Biochemist: What is the target, and what does the starting design look like?

Structural biologist: The target is the double-stranded RNA-binding domain (DRBM) of ribonuclease 3 from Psychromonas ingrahamii, and the binder is a 125-residue nanobody. Every structure and outcome here is computed, and none is measured.

Biochemist: Here are the sequences, numbered sequentially along each chain rather than by an antibody scheme.

Target: DPKTRLQEHLQSRKQPLPIYEVLEIKGEAHNQRFTMSCSIDGLKSVQGQGTSRRKAEQIAANKMLDSLSG

Starting nanobody: QVQLVESGGGSVQAGGSLRLSCAASGSTLSNYAFGWFRQAPGKEREGVAALYSPAGLIYYANSVKGRFTVSLDNAKNTVYLQMNSLKPEDTALYYCAAREGFTIRWTLPEKYDYWGQGTQVTVSA

Predicted complex (target, then binder):
Amino acid sequence: DPKTRLQEHLQSRKQPLPIYEVLEIKGEAHNQRFTMSCSIDGLKSVQGQGTSRRKAEQIAANKMLDSLSG
Amino acid sequence: QVQLVESGGGSVQAGGSLRLSCAASGSTLSNYAFGWFRQAPGKEREGVAALYSPAGLIYYANSVKGRFTVSLDNAKNTVYLQMNSLKPEDTALYYCAAREGFTIRWTLPEKYDYWGQGTQVTVSA
């Protein structure tokens, strides 16, 4: 789970936990698209989109993990 | 297709309270965000509070935090704005607004498709 991996990465370095925020929800109740941001201290926030809050958060967390390894 | 009617405005002395109501009617409103805006004479319309119930998201302008509370009664399709500790600078025409879905840019009037006619709130010193 990318959210868990990001949390463990930050905790091992004694850094604050990530903050996830809903930026937008579009579409009808049964067919929605979520846009989530993921923020950590000292880095630009990243965004993820998905068909649920959880999926959008996972995508945002993966993008943050990628930026940390890069 | 969505109609919004505000009520509950009036005159009150500073330190007092008022509760505004926004009755919403039309299609199914379960996936709607609601916002309260206000406009004083000669000033731009500003966002006061917003609520998107499906995700439990509630926002307030810094000038009203701790004094105002927004809520929704789903059974009545009515949004409320409880205004406590009112100040003369809260004097304005208050509007209810609605949109389908959610945006973090809740203070921007152009993000809302439906508007009420407004209810006047006057707070005397």
């Amino acid at each position: 789970d990318p959210k868990t991996r990001l949390q463990e990465h930050l905790q091992s370095r004694k850094q604050p936990l990530p903050i996830y925020e809903v930026l937008e929800i579009k579409g009808e109740a049964h067919n929605q698209r979520f846009t989530m941001s993921c923020s950590i201290d000292g880095l630009k926030s990243v965004q993820g989109q998905g068909t649920s809050r959880r999926k959008a958060e996972q995508i945002a967390a993966n993008k943050m993990l990628d930026s940390l390894s890069g | 297709q969505v109609q919004l009617v505000e009520s509950g405005g009036g005159s009150v002395q500073a330190g007092g309270s008022l509760r505004l109501s926004c009755a919403a009617s039309g299609s199914t409103l379960s996936n709607y965000a609601f916002g309260w805006f206000r406009q004083a004479p000669g000033k731009e319309r500003e966002g006061v509070a917003a609520l998107y119930s499906p995700a439990g998201l509630i926002y307030y302008a810094n000038s009203v935090k701790g004094r105002f509370t927004v809520s929704l009664d789903n059974a009545k399709n009515t949004v409320y704005l409880q205004m406590n500790s009112l100040k003369p600078e809260d004097t304005a025409l208050y509007y209810c607004a609605a949109r389908e879905g959610f945006t973090i840019r809740w203070t921007l009037p152009e993000k809302y498709d439906y508007w009420g006619q407004g209810t006047q709130v006057t707070v005397s010193a």

How do they sit together?

Structural biologist: The nanobody's CDR3 lies along a target strand. Its F102 rests against target V22, L23, E24 and I25, its I104 rests against L23, and their backbones hydrogen-bond to those of I25 and L23, respectively. In CDR2, Y52 contacts target I25 and hydrogen-bonds to Q32, while L57 meets V22. In CDR1, N31 touches target A29 and hydrogen-bonds to Q32 and the backbone of G27.

Biochemist: Take F102A first. It removes the ring that covers the target strand from V22 to I25.

Structural biologist: That design underperforms badly in silico, and the nanobody can no longer be placed reliably. Alanine can still make backbone hydrogen bonds, so the likely loss is the broad nonpolar surface of the ring.

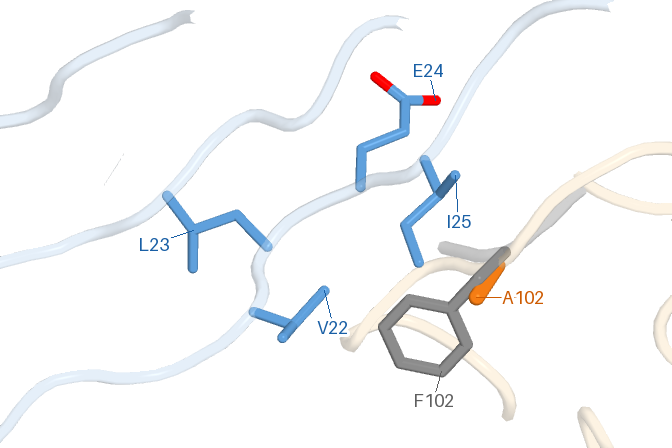
Binder mutation F102A beside target V22, L23, E24 and I25, with the old side chain gray, the new one orange and target residues blue. Here and below, any dashes link polar atoms that lie close in one sampled model; only those that persist from model to model count as bonds in the text.

Biochemist: What about F102V, a branched hydrophobic side chain facing those same residues?

Structural biologist: It comes out far behind in the prediction, with no dependable binding mode. Valine is probably too short to span the strand as phenylalanine does.

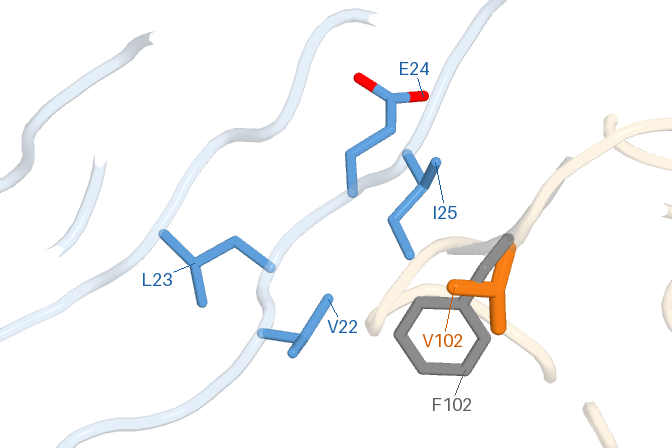
Binder mutation F102V near target V22, L23, E24 and I25.

Biochemist: Next door in CDR3, G101 only grazes target I25. How does G101T fare?

Structural biologist: It is predicted to be very harmful, and the docking becomes uncertain. So faint a contact hardly explains that. Glycine may allow a backbone turn that threonine resists, or there may be no room for a side chain.

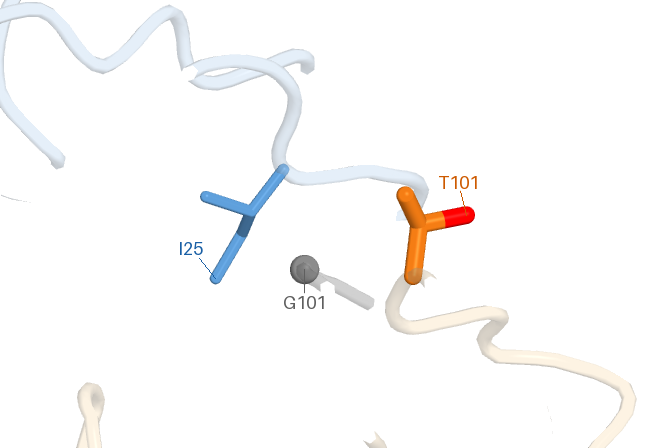
Binder mutation G101T next to target I25.

Biochemist: F102Y keeps the ring that lies on target V22 through I25 and adds a hydroxyl. What happens?

Structural biologist: Predicted binding diminishes sharply, and no clear arrangement emerges. Being aromatic is apparently not enough. The hydroxyl may crowd its neighbors or be buried without a hydrogen-bond partner.

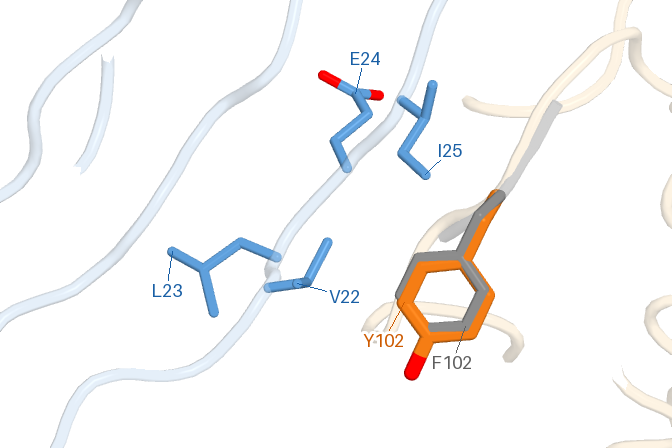
Binder mutation F102Y with target V22, L23, E24 and I25.

Biochemist: The binder's I104 meets target L23 through both side chain and backbone. What does I104P do?

Structural biologist: It falls far behind the parent sequence in the prediction, without a trustworthy complex. Proline has no backbone NH and restricts the chain's angles, so it plausibly disrupts the pairing with the target strand as well as changing the side-chain fit.

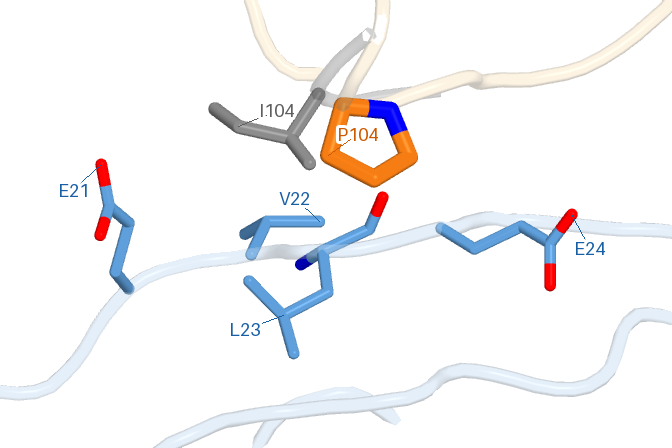
Binder mutation I104P, laid onto the parent's pose, beside target E21, V22, L23 and E24.

Biochemist: And T103I? That CDR3 threonine just brushes target L23 and E24.

Structural biologist: The design underperforms by a wide margin in silico, and its position on the target is unresolved. Threonine sits between the residues that pair with the strand, so extra bulk or the missing hydroxyl could disturb that stretch.

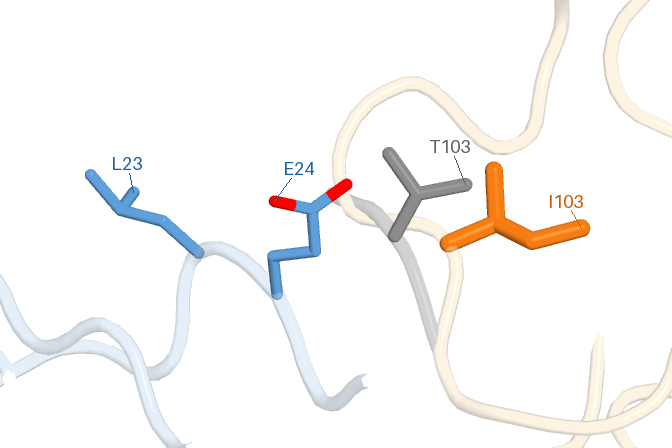
Binder mutation T103I, overlaid on the parent's pose, near target L23 and E24.

Biochemist: F102L puts a fairly large aliphatic side chain where the ring meets target V22 through I25. How does it compare?

Structural biologist: It is predicted to be strongly harmful, leaving no convincing fit. Together with the other replacements here, that suggests the site needs phenylalanine's size and flat, nonpolar shape.

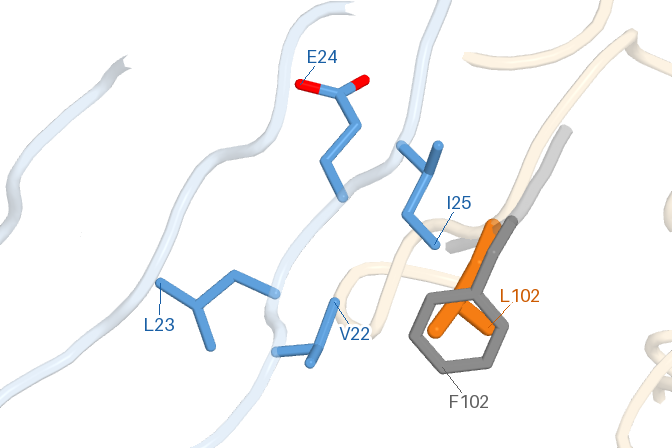
Binder mutation F102L against target V22, L23, E24 and I25.

Biochemist: Over in CDR2, Y52 leans on target I25 and hydrogen-bonds to Q32. What about Y52D?

Structural biologist: That mutation is predicted to diminish binding greatly, and the nanobody finds no settled position. Aspartate probably cannot cover I25 or match tyrosine's reach. It also brings negative charge toward a face that already carries several glutamates.

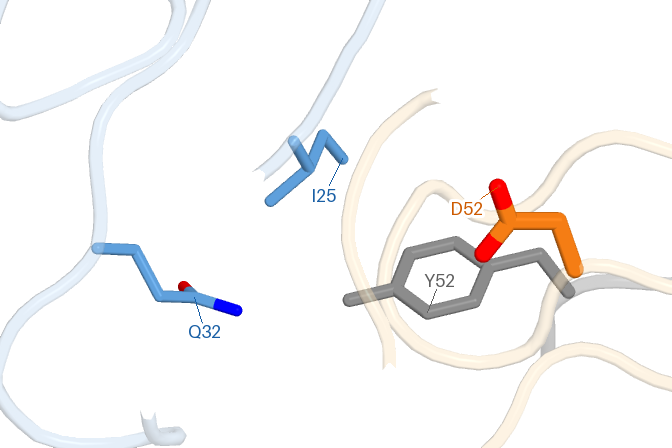
Binder mutation Y52D, superimposed on the parent's pose, with target I25 and Q32.

Biochemist: R99K swaps one positive residue for another in CDR3, where the arginine has only a glancing contact with target I25. What is the result?

Structural biologist: It outperforms the starting design in silico and becomes the parent sequence. K99 makes no consistent contact with the target, so the contacts don't explain the gain. The slimmer side chain might suit the loop's conformation better.

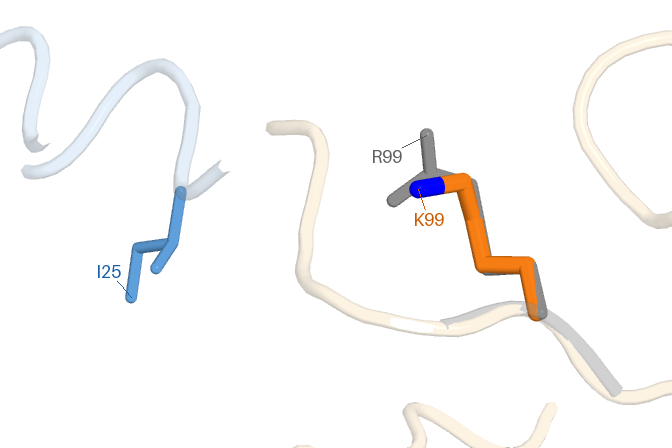
Binder mutation R99K near target I25.

Biochemist: With K99 in place, how does T103V do? Valine is nearly the same shape as the threonine that skims target L23 and E24.

Structural biologist: It comes out well behind in the prediction, a large drop with no reliable docking. Since both valine and isoleucine lack the hydroxyl, that group looks more important than size. It may help organize CDR3, though the target contacts don't show this.

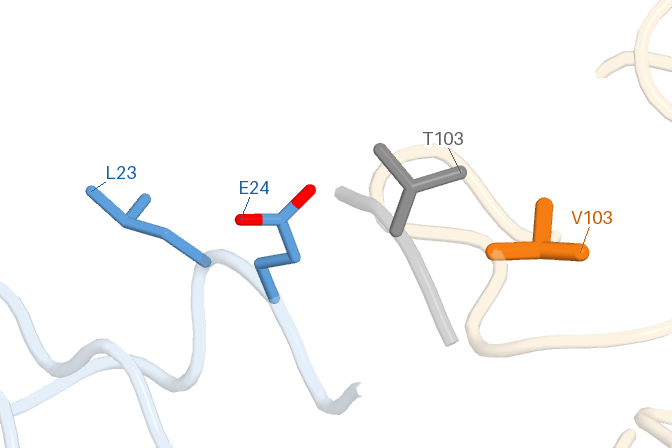
Binder mutation T103V beside target L23 and E24.

Biochemist: In this parent, I104 touches target E21 as well as L23 and keeps its backbone bond to L23. What does I104L change?

Structural biologist: It is predicted to be very harmful, and the binding mode becomes indeterminate. Leucine retains the backbone NH, so proline's missing NH cannot be the whole story at this position. Both replacements lack isoleucine's branch at the beta carbon, which favors an extended backbone and may give the closer fit against L23.

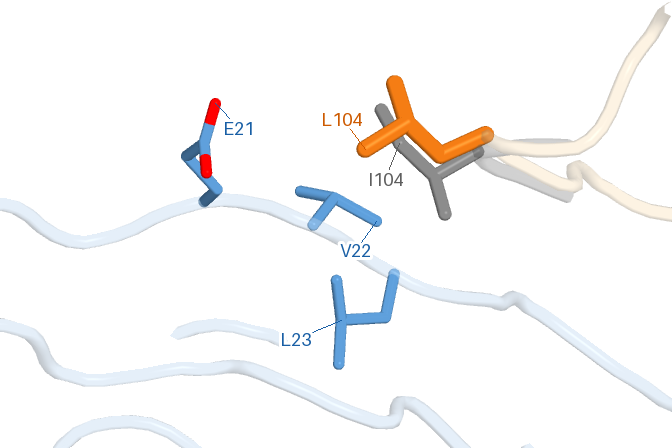
Binder mutation I104L with target E21, V22 and L23.

Biochemist: L57 in CDR2 rests against target V22. How about L57W?

Structural biologist: It underperforms severely in silico. The tryptophan still contacts V22, and the binder's F102 picks up target E24, which it does not contact in this parent. However, the binder's Y52 loses its hydrogen bond to target Q32. The bulky ring may be shifting the surrounding fit.

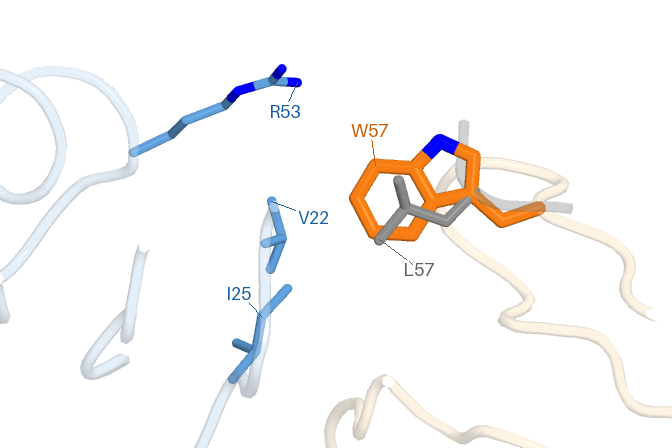
Binder mutation L57W among target V22, I25 and R53.

Biochemist: Nearby, the binder's A55 lies just within reach of target I25 and the helix residue R53. What does A55M do?

Structural biologist: It is predicted to be harmless, roughly level with the parent sequence, and is not carried forward. Methionine reaches target V22 and R53, but the binder's L57 loses V22 and its Y52 loses the bond to Q32. The gains and losses seem to cancel. This also suggests that losing the Q32 bond does not by itself explain the L57W result.

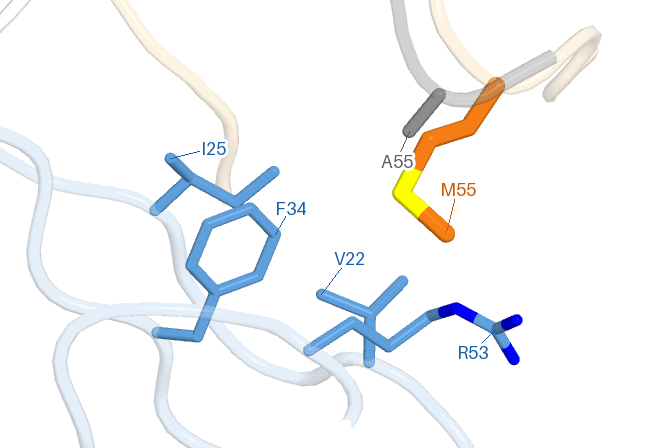
Binder mutation A55M surrounded by target V22, I25, F34 and R53.

Biochemist: What about F102L in the K99 background, where the ring contacts target V22, L23 and I25?

Structural biologist: Once more it lands far behind in the prediction, with no credible placement. The apparent need for phenylalanine holds with either arginine or lysine at binder position 99.

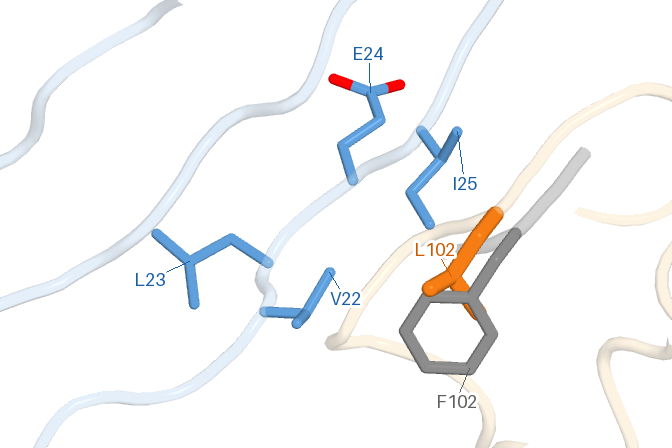
Binder mutation F102L, in the K99 background, near target V22, L23, E24 and I25.

Biochemist: E100K reverses a charge in CDR3. The glutamate makes only slight contact with G27 and E28 in a target loop. How does that go?

Structural biologist: It is predicted to boost binding, and it joins R99K in the parent sequence. K100 lies against target E28 and forms a salt bridge with it. The likely benefit is that a repulsion between like charges becomes an attraction.

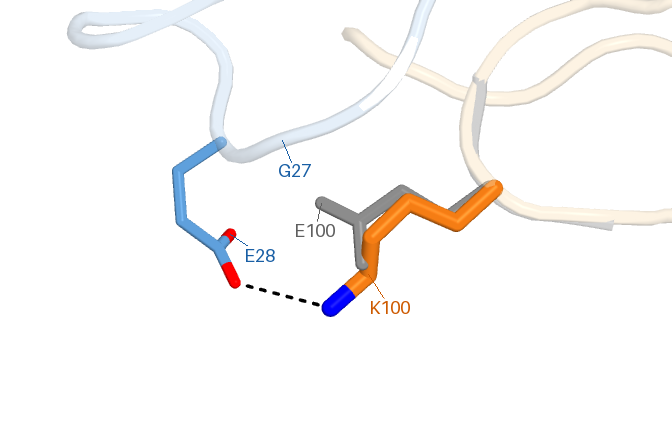
Binder mutation E100K beside target G27 and E28.

Biochemist: A55Q puts a longer, polar side chain where the alanine lightly touches target I25 and R53. What is the outcome?

Structural biologist: It comes out ahead in the prediction and is kept alongside K99 and K100. Glutamine settles against target F34, and the binder's Y52 and L57 retain their contacts. Methionine is similarly long, so length alone is unlikely to be the reason. Glutamine seems to add a contact without displacing its neighbors, although the two are compared with different parents.

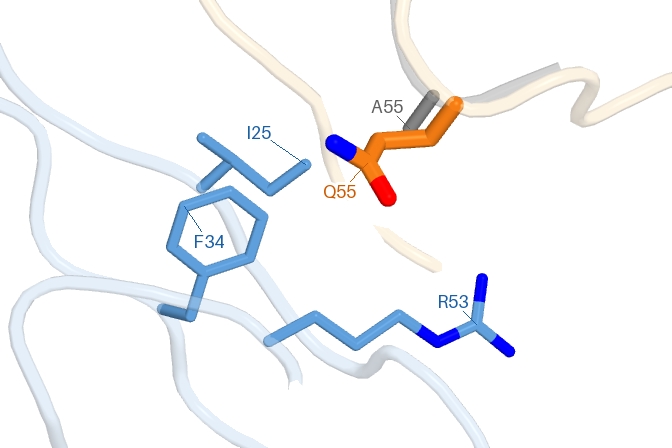
Binder mutation A55Q with target I25, F34 and R53.

Biochemist: How does T103I fare on this parent, where the threonine still only skirts target L23 and E24?

Structural biologist: It again underperforms heavily in silico, and the complex is poorly defined. The mutations gained elsewhere don't compensate, which fits a structural role for threonine that its faint target contacts conceal.

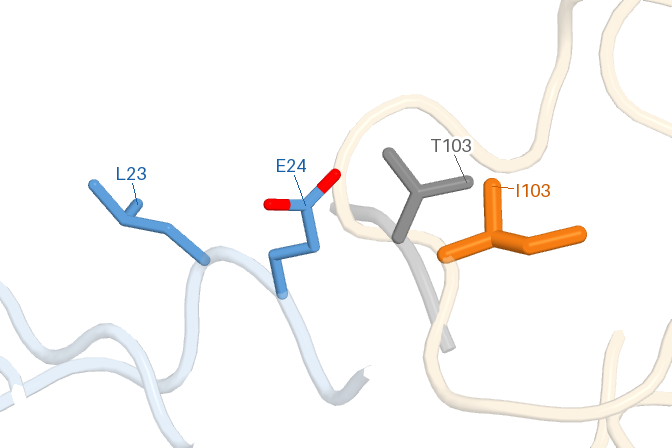
Binder mutation T103I, laid onto the current parent's pose, near target L23 and E24.

Biochemist: In CDR1, N31 touches target A29 and hydrogen-bonds to Q32 and the G27 backbone. What happens with N31V?

Structural biologist: It is predicted to diminish binding greatly. Valine keeps the contact with A29, but its side chain cannot hydrogen-bond, and the links to G27 and Q32 disappear. The asparagine's value probably lies in those polar interactions.

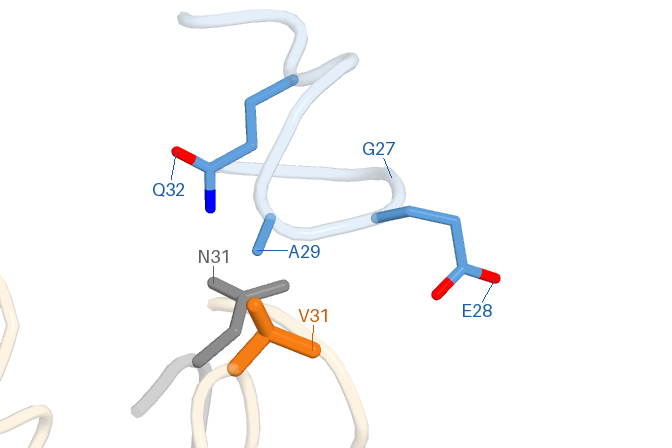
Binder mutation N31V near target G27, E28, A29 and Q32.

Biochemist: So which design is best overall?

Structural biologist: A55Q+R99K+E100K, which far outperforms the starting design in silico and has a confidently predicted interface.

Its sequence is: QVQLVESGGGSVQAGGSLRLSCAASGSTLSNYAFGWFRQAPGKEREGVAALYSPQGLIYYANSVKGRFTVSLDNAKNTVYLQMNSLKPEDTALYYCAAKKGFTIRWTLPEKYDYWGQGTQVTVSA

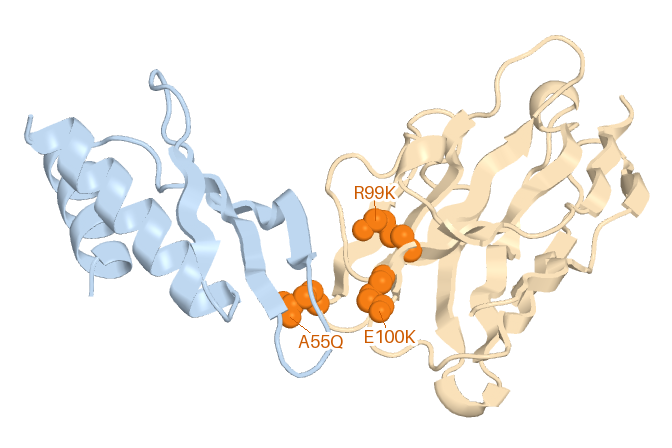
The whole final complex, with the target pale blue, the binder pale orange and the side chains changed by A55Q+R99K+E100K as orange spheres.

Biochemist: What does this target want from a binder?

Structural biologist: The predictions favor a CDR3 that pairs backbone to backbone with target L23 and I25. That means phenylalanine at binder position 102, over target V22 and I25, and isoleucine at 104, against E21 and L23. Glycine at 101 and threonine at 103 are favored too, probably for the loop's shape. Around this core, the binder does best with an asparagine at 31 bonding to target G27 and Q32, a tyrosine at 52 serving I25 and Q32, and a leucine at 57 on V22.

The predicted gains come at the edges, where the original residues make little contact: lysine at binder position 100 opposite target E28, glutamine at 55 against F34 and, for less clear reasons, lysine at 99. The predictions argue against negative charge at 52 or 100, a bulky ring at 57, and hydrophobic replacements for N31 or T103. From binder positions 101 to 104, they disfavor even substitutions that look conservative.